# A helical minibinder against a heme-binding protein

This site on the heme-binding protein poses a mixed chemical problem. Exposed leucines lie among arginines, asparagines and glycine-rich loops, so a partner must cover nonpolar surface while compensating polar groups for the water they lose. All structures and binding effects here are computed predictions, not measurements.

Target sequence: MTFKYLVASLAIGLSTSAFASPDLPRHADLDLKTARLLADSALSNCSGTVSVLDRGGNLLVTLRGDGIGPHNTAASQRKAYTALSTKTPTRLFAERARSNPETVNLNTLDELLLLGGGIPLFAGTELVGAMGVAGSGGGEQDESCATKAAEKAGLTLTRSQ

Starting binder, 88 residues: SSRAEQYARILQLLKQLSQLQKQNLGDPDVQGVIAELMEILYWMSGAPPEEVKARVDKMLKKIDKKLKNNPEMRDILKEVARQIRATA

Co-folded model of the target and the binder:
């Protein structure tokens, strides 16, 4: 006579009163394929060094034009980072910052460069990354090189409505 | 006299301009002049020397005009501009 004790395992409902996972925002992010297109497009029509960042500020690509001084590599990255951080073209941001005591202090941060040539990259309403160009002829020319590359890739410098 | 020596002088001048920028945060004209001089240094290694010298000569006139009421910074930044010209 074999006693089968079915011990009903009380499924102690998970007593982890862990809070429900928050409903976190989701964001589009720039990929390497698009970053390569941006960098190649910028250098097809301009001299200089170009750097492209994703939304998180991660470097996706840097390309240096032949004969461009190596100091422009870091400059292009800092311009891109400035544009990403401010969501603003760096030439416009730099002009605004010079006449505002609270923002002019950003010139003390080594990771930023308040010179023209950095642009934010928007896909519709979403910031997806940034790019910077340095060494192509000054801040206006550097910005033009970046802007034309963004346009060829179907990206914009401002959030669409 | 080499590209390495030019690069070292470019970095030295950028460092000097960065320090002057930090020391003059309250003067938008000084900030603007420093930014334009930095742009020449970033452009210089890819540019014909005669075009660099011409842009510096234009900057020397702009420095006189914009900083006429700040002779200490005017004279300092004109000397930096002359050093940029000599580096070209």
């Amino acid at each position: 006579m074999t006693f089968k004790y079915l011990v009903a395992s009380l499924a102690i409902g998970l007593s982890t009163s862990a809070f429900a996972s928050p409903d976190l925002p989701r964001h589009a992010d720039l990929d390497l394929k698009t970053a390569r297109l941006l960098a190649d497009s910028a250098l097809s029509n301009c001299s200089g060094t170009v750097s492209v960042l994703d939304r998180g500020g991660n470097l996706l690509v840097t390309l240096r034009g032949d004969g461009i001084g190596p100091h422009n590599t870091a400059a292009s990255q800092r311009k891109a980072y400035t544009a990403l951080s401010t969501k603003t073209p760096t030439r416009l941001f730099a002009e605004r910052a010079r006449s505002n005591p609270e923002t002019v202090n950003l010139n003390t941060l080594d990771e930023l460069l308040l010179l023209g040539g950095g642009i934010p990259l928007f896909a519709g309403t979403e910031l997806v990354g940034a790019m910077g160009v340095a060494g192509s002829g000054g801040g206006e020319q550097d910005e033009s090189c970046a802007t034309k590359a963004a346009e060829k890739a179907g990206l914009t410098l401002t959030r669409s409505q | 006299s080499s590209r390495a020596e030019q690069y070292a002088r470019i970095l030295q001048l950028l460092k000097q301009l960065s320090q002057l920028q930090k020391q003059n945060l309250g003067d938008p004209d000084v900030q603007g002049v420093i930014a334009e001089l930095m742009e020449i240094l970033y452009w210089m290694s890819g540019a014909p020397p005669e075009e660099v010298k011409a842009r510096v000569d234009k900057m020397l006139k702009k420095i006189d005009k914009k900083l006429k009421n700040n002779p200490e910074m005017r004279d300092i930044l004109k000397e930096v501009a002359r050093q940029i010209r000599a580096t070209a």

Each step modifies the running best, and its changes are carried forward only if predicted binding improves.

## The central leucines and the histidine flank

Step 1 is p.Ala35Glu, on binder helix 2, where alanine only grazes target Arg98 and Leu115. The variant is predicted to bind far less avidly than the running best. It yields no reliable pose, so contacts cannot explain why an acid beside an arginine fares so poorly.

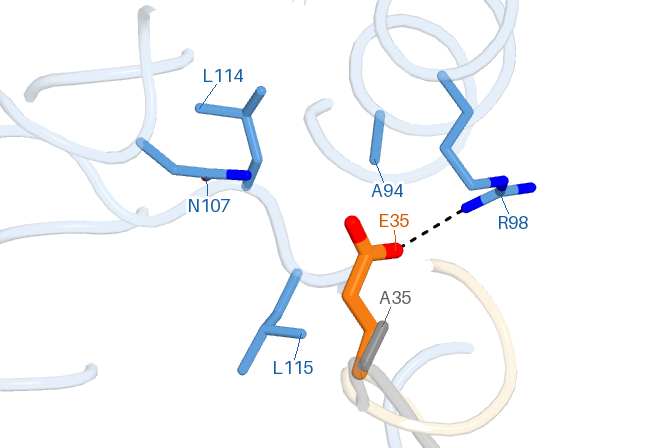
The p.Ala35Glu change near target Arg98 and Leu115, with the old side chain gray, the new one orange and target residues blue. Throughout, dashed lines are the polar contacts of just the one model drawn; some don't hold up in repeat predictions, and the text doesn't count them.

Step 2 is p.Ile10Ser/p.Gln21Ser/p.Tyr42Ser. On binder helix 1, Ile10 rests on target His71 and Gln21 on target Asn107; on helix 2, Tyr42 nestles among target His71, Asn72, Ala75, Leu113 and Leu115. The combination appears strongly detrimental to predicted binding. No convincing complex forms, plausibly because serine cannot fill the tyrosine's space, though any of the three changes could contribute.

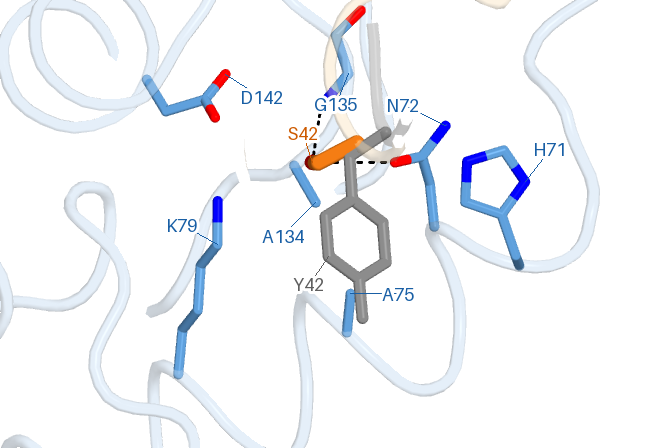
The p.Tyr42Ser change with target His71, Asn72 and Ala75.

Step 3 is p.Tyr7Ser/p.Leu41Tyr/p.Arg55Tyr. Binder Tyr7 lies against target Pro70, the backbone of binder Leu41 hydrogen-bonds to target His71, and binder Arg55, on helix 3, bonds to the backbone of target Gly137. In terms of predicted binding, these changes make the binder far inferior to the running best. Its placement becomes uncertain, and the three effects cannot be separated.

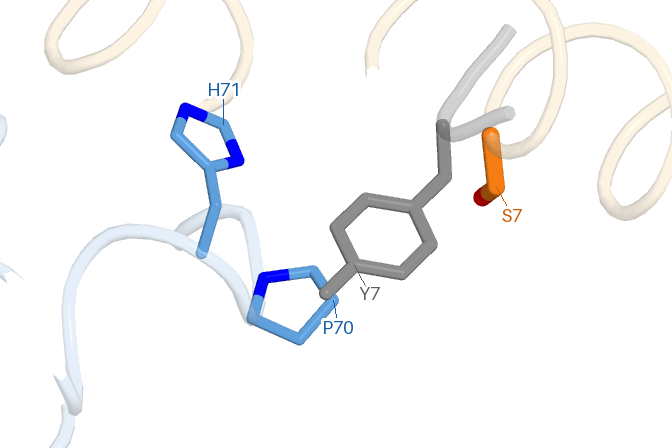
The p.Tyr7Ser change beside target Pro70 and His71.

## The charged residues around the center

Step 4 is p.Ser18Arg, at a helix 1 position with no lasting target contact. The predicted verdict is a gain, and this becomes the running best. Binder Arg18 forms a salt bridge with target Asp110, which probably outweighs repulsion from nearby target Arg78. Elsewhere, binder Arg3 gains a hydrogen bond to the backbone of target Gly67, while binder Gln31 loses one to target Asn107.

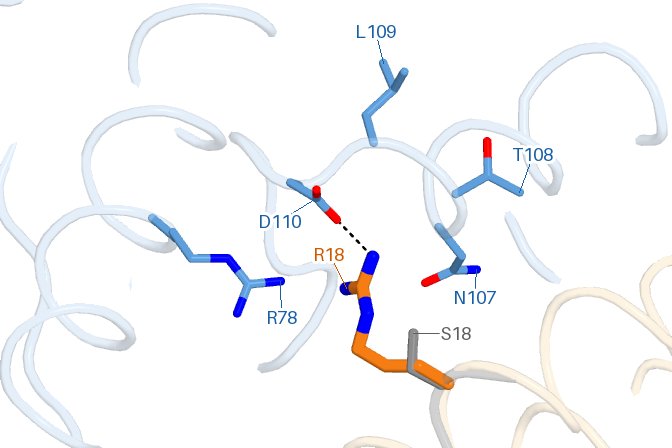
The p.Ser18Arg change with target Arg78 and Asp110.

Step 5 is p.Ala35Glu/p.Glu39Asp/p.Met44Ile, all on helix 2. Binder Ala35 grazes target Arg98 and Leu115, binder Glu39 leans on that leucine, and binder Met44 has no steady partner. The variant is predicted to bind more avidly than the running best, and replaces it.

Binder Glu35 now forms a salt bridge with target Arg98 and covers Leu115. Binder Asp39 meets target Gly138 and hydrogen-bonds to the Gly139 backbone, while binder Ile44 remains unengaged. The binder's Gln31 hydrogen bond returns, and those from Arg3 and Gln21 lapse. Since Glu35 alone fares badly in step 1, its value seems to depend on context, perhaps the shorter acid at 39 or the earlier Arg18.

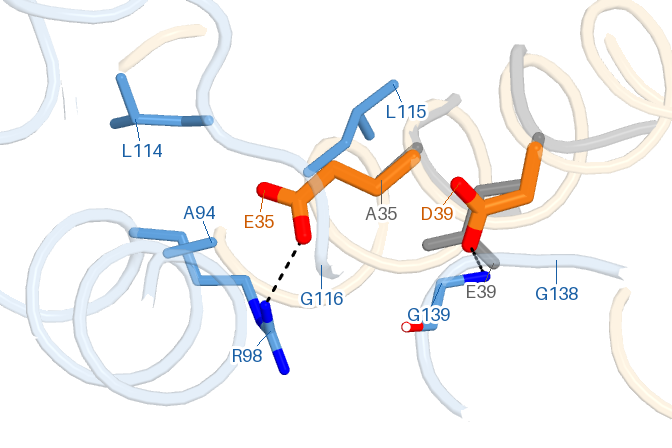
The p.Glu39Asp and p.Ala35Glu changes with target Arg98, Leu115, Gly138 and Gly139.

Step 6 is p.Arg18Ser/p.Glu35Ala/p.Met59Ile. Binder Arg18 and Glu35 pair with target Asp110 and Arg98 respectively, while binder Met59 on helix 3 makes no regular contact. The set appears detrimental to modelled binding. Ser18 and Ala35 leave the binder without either salt bridge, which is the likeliest cause.

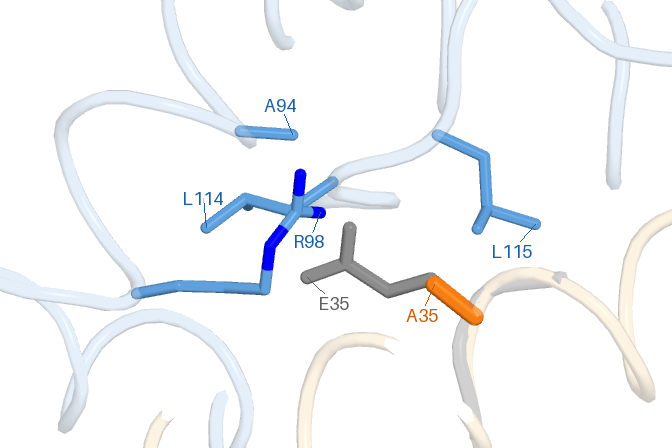
The p.Glu35Ala change near target Arg98 and Leu115.

## The nonpolar contacts of helices 1 and 2

Step 7 is p.Tyr7Phe/p.Ile10Val. Binder Tyr7 covers target Gly69 and Pro70, and binder Ile10 touches target His71. The pair is expected to make the binder inferior to the running best. The phenylalanine contacts target Pro70 and His71, and the valine still reaches that histidine. Only a hydroxyl and a methylene are gone, suggesting that this flank is sensitive to exact fit.

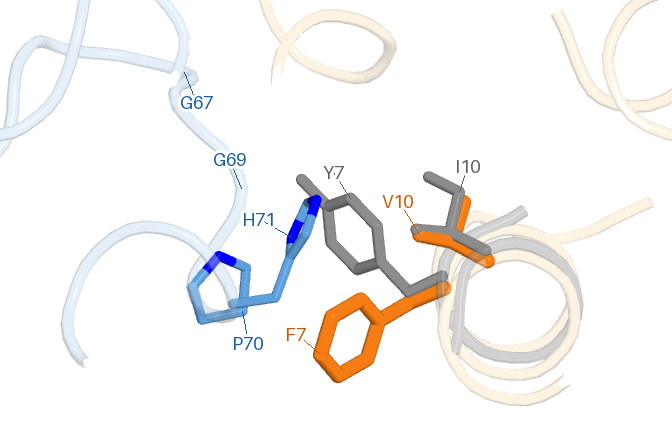
The p.Tyr7Phe and p.Ile10Val changes with target Gly69, Pro70 and His71.

Step 8 is p.Ile10His/p.Glu35Trp/p.Met38Val. Binder Ile10 sits on target His71; binder Glu35 and Met38 share target Leu115, the glutamate also pairing with target Arg98. The computed verdict is a large loss. No dependable pose emerges, perhaps because a salt bridge disappears while two packing surfaces are reshaped.

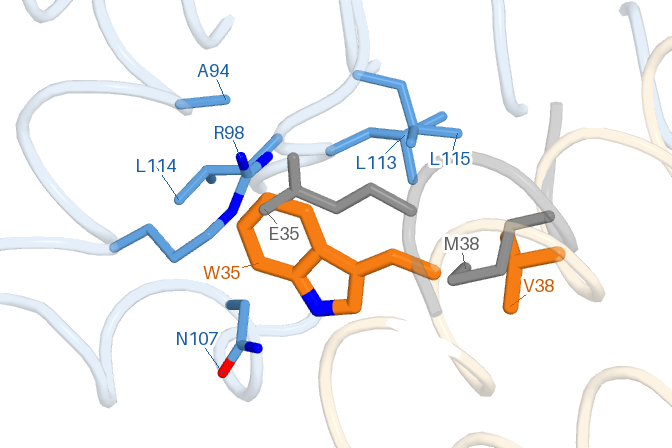
The p.Glu35Trp and p.Met38Val changes near target Arg98, Leu113 and Leu115.

## The rim and the central tyrosine

Step 9 is p.Gly32Glu, where the helix 2 glycine just brushes target Arg98. The variant is expected to bind about as well as the running best and is not kept. Binder Glu32 and Glu35 both lie against that arginine, but no second salt bridge to it forms. The added contact may only repay the cost of ordering a flexible side chain.

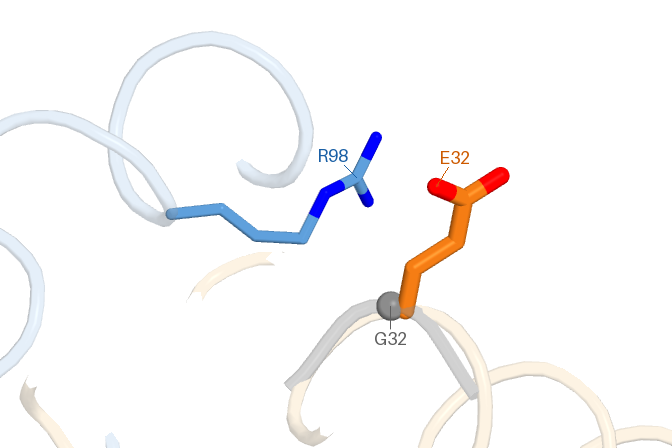
The p.Gly32Glu change beside target Arg98.

Step 10 is p.Arg18Phe/p.Arg55Trp. The first binder arginine pairs with target Asp110 near Arg78, and the second bonds to the backbone of target Gly137. Together the changes appear inconsequential for predicted binding. Binder Phe18 finds target Leu113, and binder Trp55 lies over target Gly137 and Gly138. New packing may offset the lost polar bonds, or one change may mask the other.

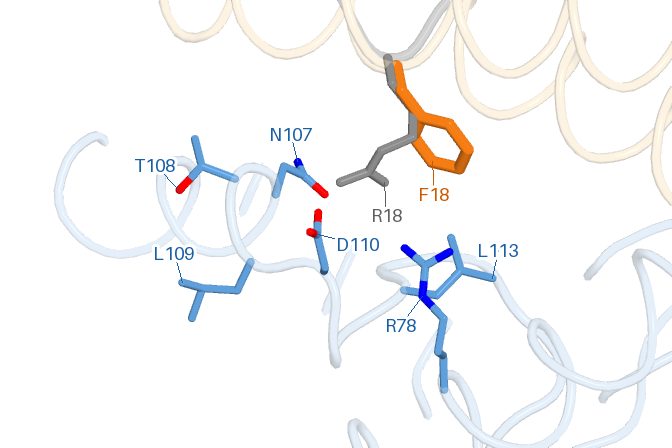
The p.Arg18Phe change with target Arg78, Asp110 and Leu113.

Step 11 is p.Gln21Ser/p.Tyr42His/p.Trp43Asn. Binder Gln21 touches target Asn107, binder Tyr42 fills the space between target His71 and the leucines, and binder Trp43 covers target Gly137. The result is predicted to be a far poorer binder than the running best. It finds no settled position, probably because the smaller, polar replacements bury less surface.

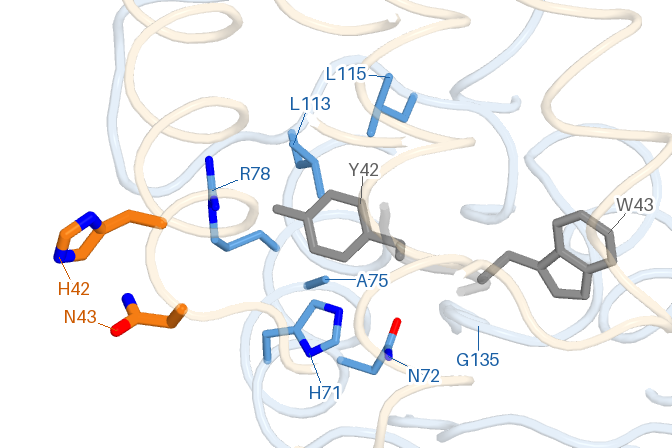
The p.Tyr42His and p.Trp43Asn changes, laid onto the earlier design's pose, with target His71, Asn72, Leu113 and Leu115.

Step 12 is p.Leu25Lys/p.Tyr42Phe/p.Arg82Gln. Binder Leu25, in the loop after helix 1, rests on target Val104 and Asn105; the binder's Tyr42 occupies its central niche, and its Arg82 on helix 4 has no stable contact. The prediction is a heavy loss, with no trustworthy pose. A charge beside the target valine or the missing tyrosine hydroxyl could each be responsible.

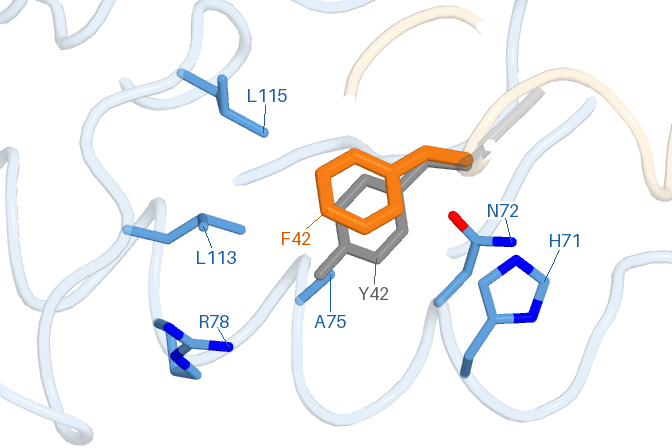
The p.Tyr42Phe change, laid onto the earlier design's pose, with target His71, Asn72, Arg78 and Leu113.

## Along helix 2 and its neighbors

Step 13 is p.Pro28Arg, early in helix 2, where proline contacts target Arg98. The variant is expected to bind about as avidly as the running best, so proline stays. Binder Arg28 keeps the contact, and binder Glu35 adds packing against the same target arginine. The position seems to tolerate a positive charge, possibly because the tip can reach solvent.

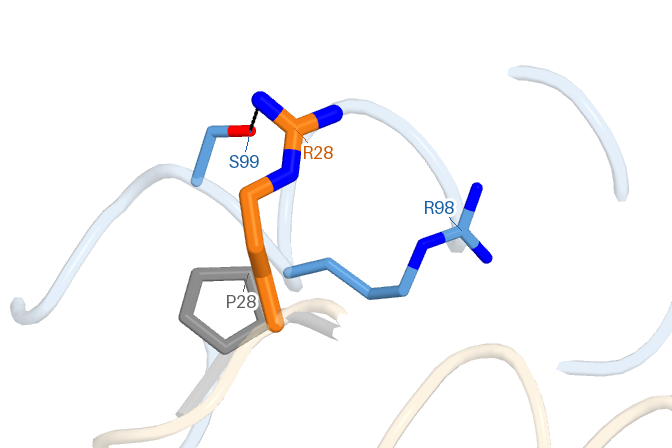
The p.Pro28Arg change near target Arg98 and Ser99.

Step 14 is p.Gly32Glu/p.Leu41Ser. Binder Gly32 skims target Arg98, and the backbone of binder Leu41 bonds to target His71. The pair appears beneficial to predicted binding and is carried forward.

Binder Glu32 and Glu35 press against target Arg98, binder Ser41 scarcely meets target His71, and the hydrogen bond to target Asn107 passes from binder Gln31 to Gln21. Glu32 alone is neutral in step 9, so the serine seems to make the difference, at least alongside Glu32. Its own sparse contacts do not explain why.

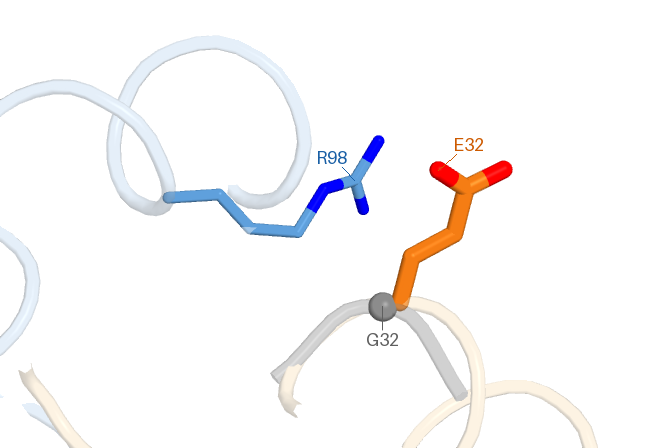
The p.Gly32Glu change with target Arg98.

Step 15 is p.Leu14Tyr/p.Arg55Asn. Binder Leu14 on helix 1 abuts target His71, and binder Arg55 bonds to the backbone of target Gly137. In modelled binding, these changes leave the binder far inferior to the running best. No clear binding mode remains; tyrosine may crowd the histidine, or asparagine may be too short to reach the glycine loop.

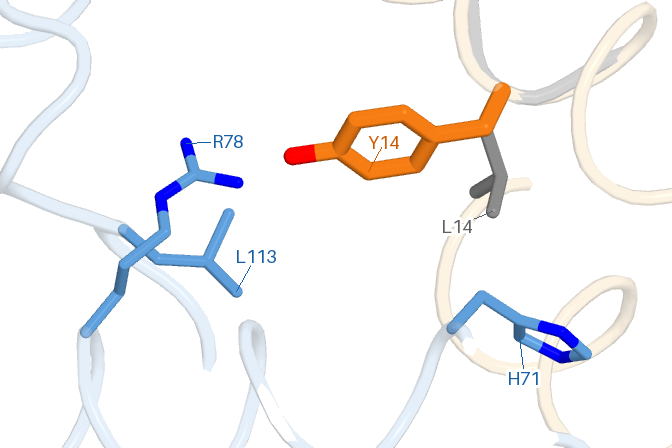
The p.Leu14Tyr change, laid onto the earlier design's pose, with target His71, Arg78 and Leu113.

## The edge around target Arg98

Step 16 is p.Lys22Thr/p.Pro28Gln. Binder Lys22, late in helix 1, lies on target Thr108, and binder Pro28 on target Arg98. The modelled verdict is a large loss, without a credible pose. Proline is replaceable in step 13, which casts suspicion on the short, branched threonine, although glutamine need not behave like arginine.

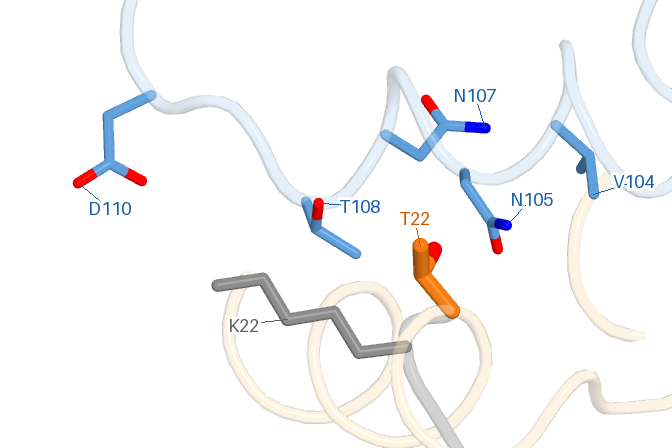
The p.Lys22Thr change, laid onto the earlier design's pose, with target Asn107 and Thr108.

Step 17 is p.Arg3Glu/p.Glu35Ala. Binder Arg3 lightly touches target Gly67, while binder Glu35 contacts target Leu115 and forms the salt bridge with Arg98. The variant is predicted to bind far less avidly than the running best. Binder Glu3 has no steady partner and Ala35 hardly reaches the target, although Gln31 regains its hydrogen bond. Losing the glutamate is the probable cause, echoing step 6, but the charge reversal may contribute.

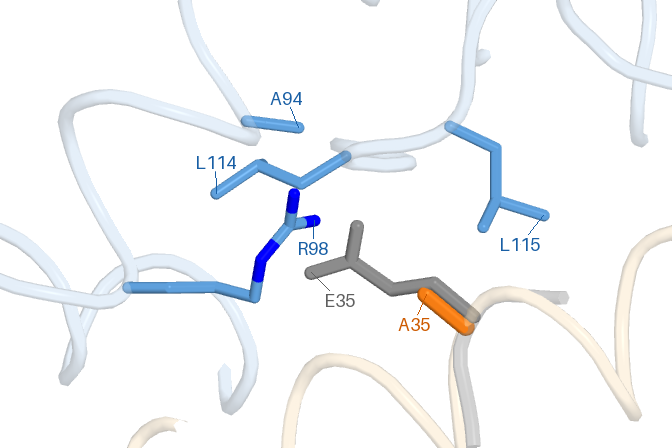
The p.Glu35Ala change with target Ala94, Arg98 and Leu115.

Step 18 is p.Leu11Pro/p.Glu32Lys. Binder Leu11 has only a glancing contact with target His71, and binder Glu32 rests on target Arg98. The pair appears detrimental to computed binding. Binder Pro11 loses touch with the target, and binder Lys32 keeps its contact but brings positive charge close to the arginine. Both repulsion and distortion of helix 1 by proline are plausible.

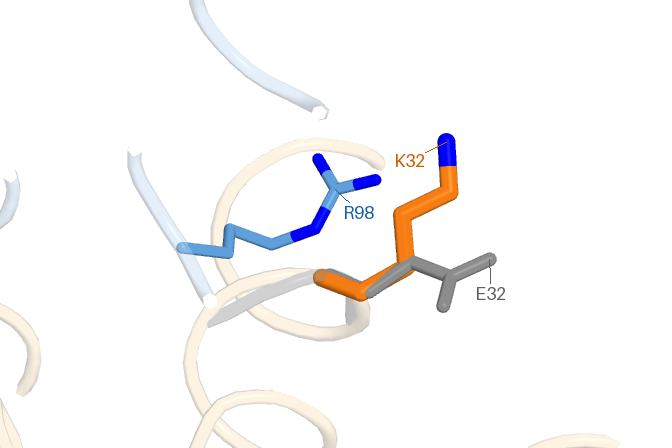
The p.Glu32Lys change beside target Arg98.

## The whole interface

The overall best is the step 14 design, p.Ser18Arg/p.Gly32Glu/p.Ala35Glu/p.Glu39Asp/p.Leu41Ser/p.Met44Ile. It is predicted to bind far better than the start, with a confidently modelled interface.

Final sequence: SSRAEQYARILQLLKQLRQLQKQNLGDPDVQEVIEELMDISYWISGAPPEEVKARVDKMLKKIDKKLKNNPEMRDILKEVARQIRATA

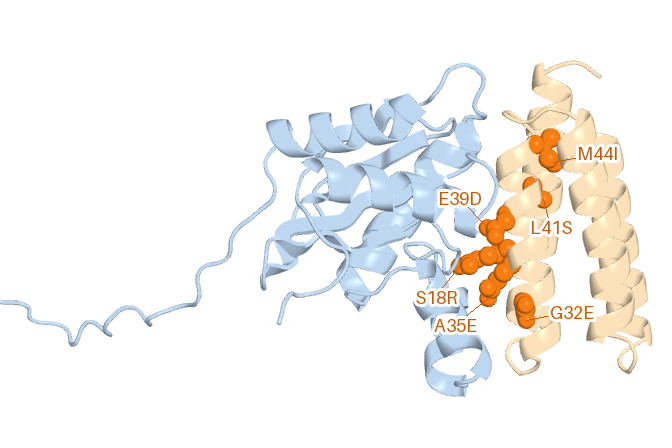
The final complex, with the target pale blue, the binder pale orange and side chains that differ from the start as orange spheres.

The predictions favor a closely fitted nonpolar center: binder Tyr42 between target His71 and the leucines, binder Met38 on target Leu115, and binder Tyr7, Ile10 and Leu14 around target Pro70 and His71. Binder Gln21, Lys22 and Leu25 extend the contact along target Val104 to Thr108. The evidence for these positions comes from combined changes, so their individual weights are uncertain.

Around that center, the predictions favor complementary charge and backbone recognition. Target Arg98 suits a glutamate at binder position 35, given the accompanying changes, and accepts another at 32 in a design with serine at 41. Binder position 18 suits an arginine reaching target Asp110, though an aromatic may serve. Target Gly137 to Gly139 suits a short acid at binder position 39, tryptophan at 43, and arginine or possibly tryptophan at 55.

The predictions argue against shrinking the central aromatics, trimming or crowding the residues around target His71, and removing binder Glu35 once its salt bridge is established. Lysine at binder position 32 and proline within helix 1 also warrant caution.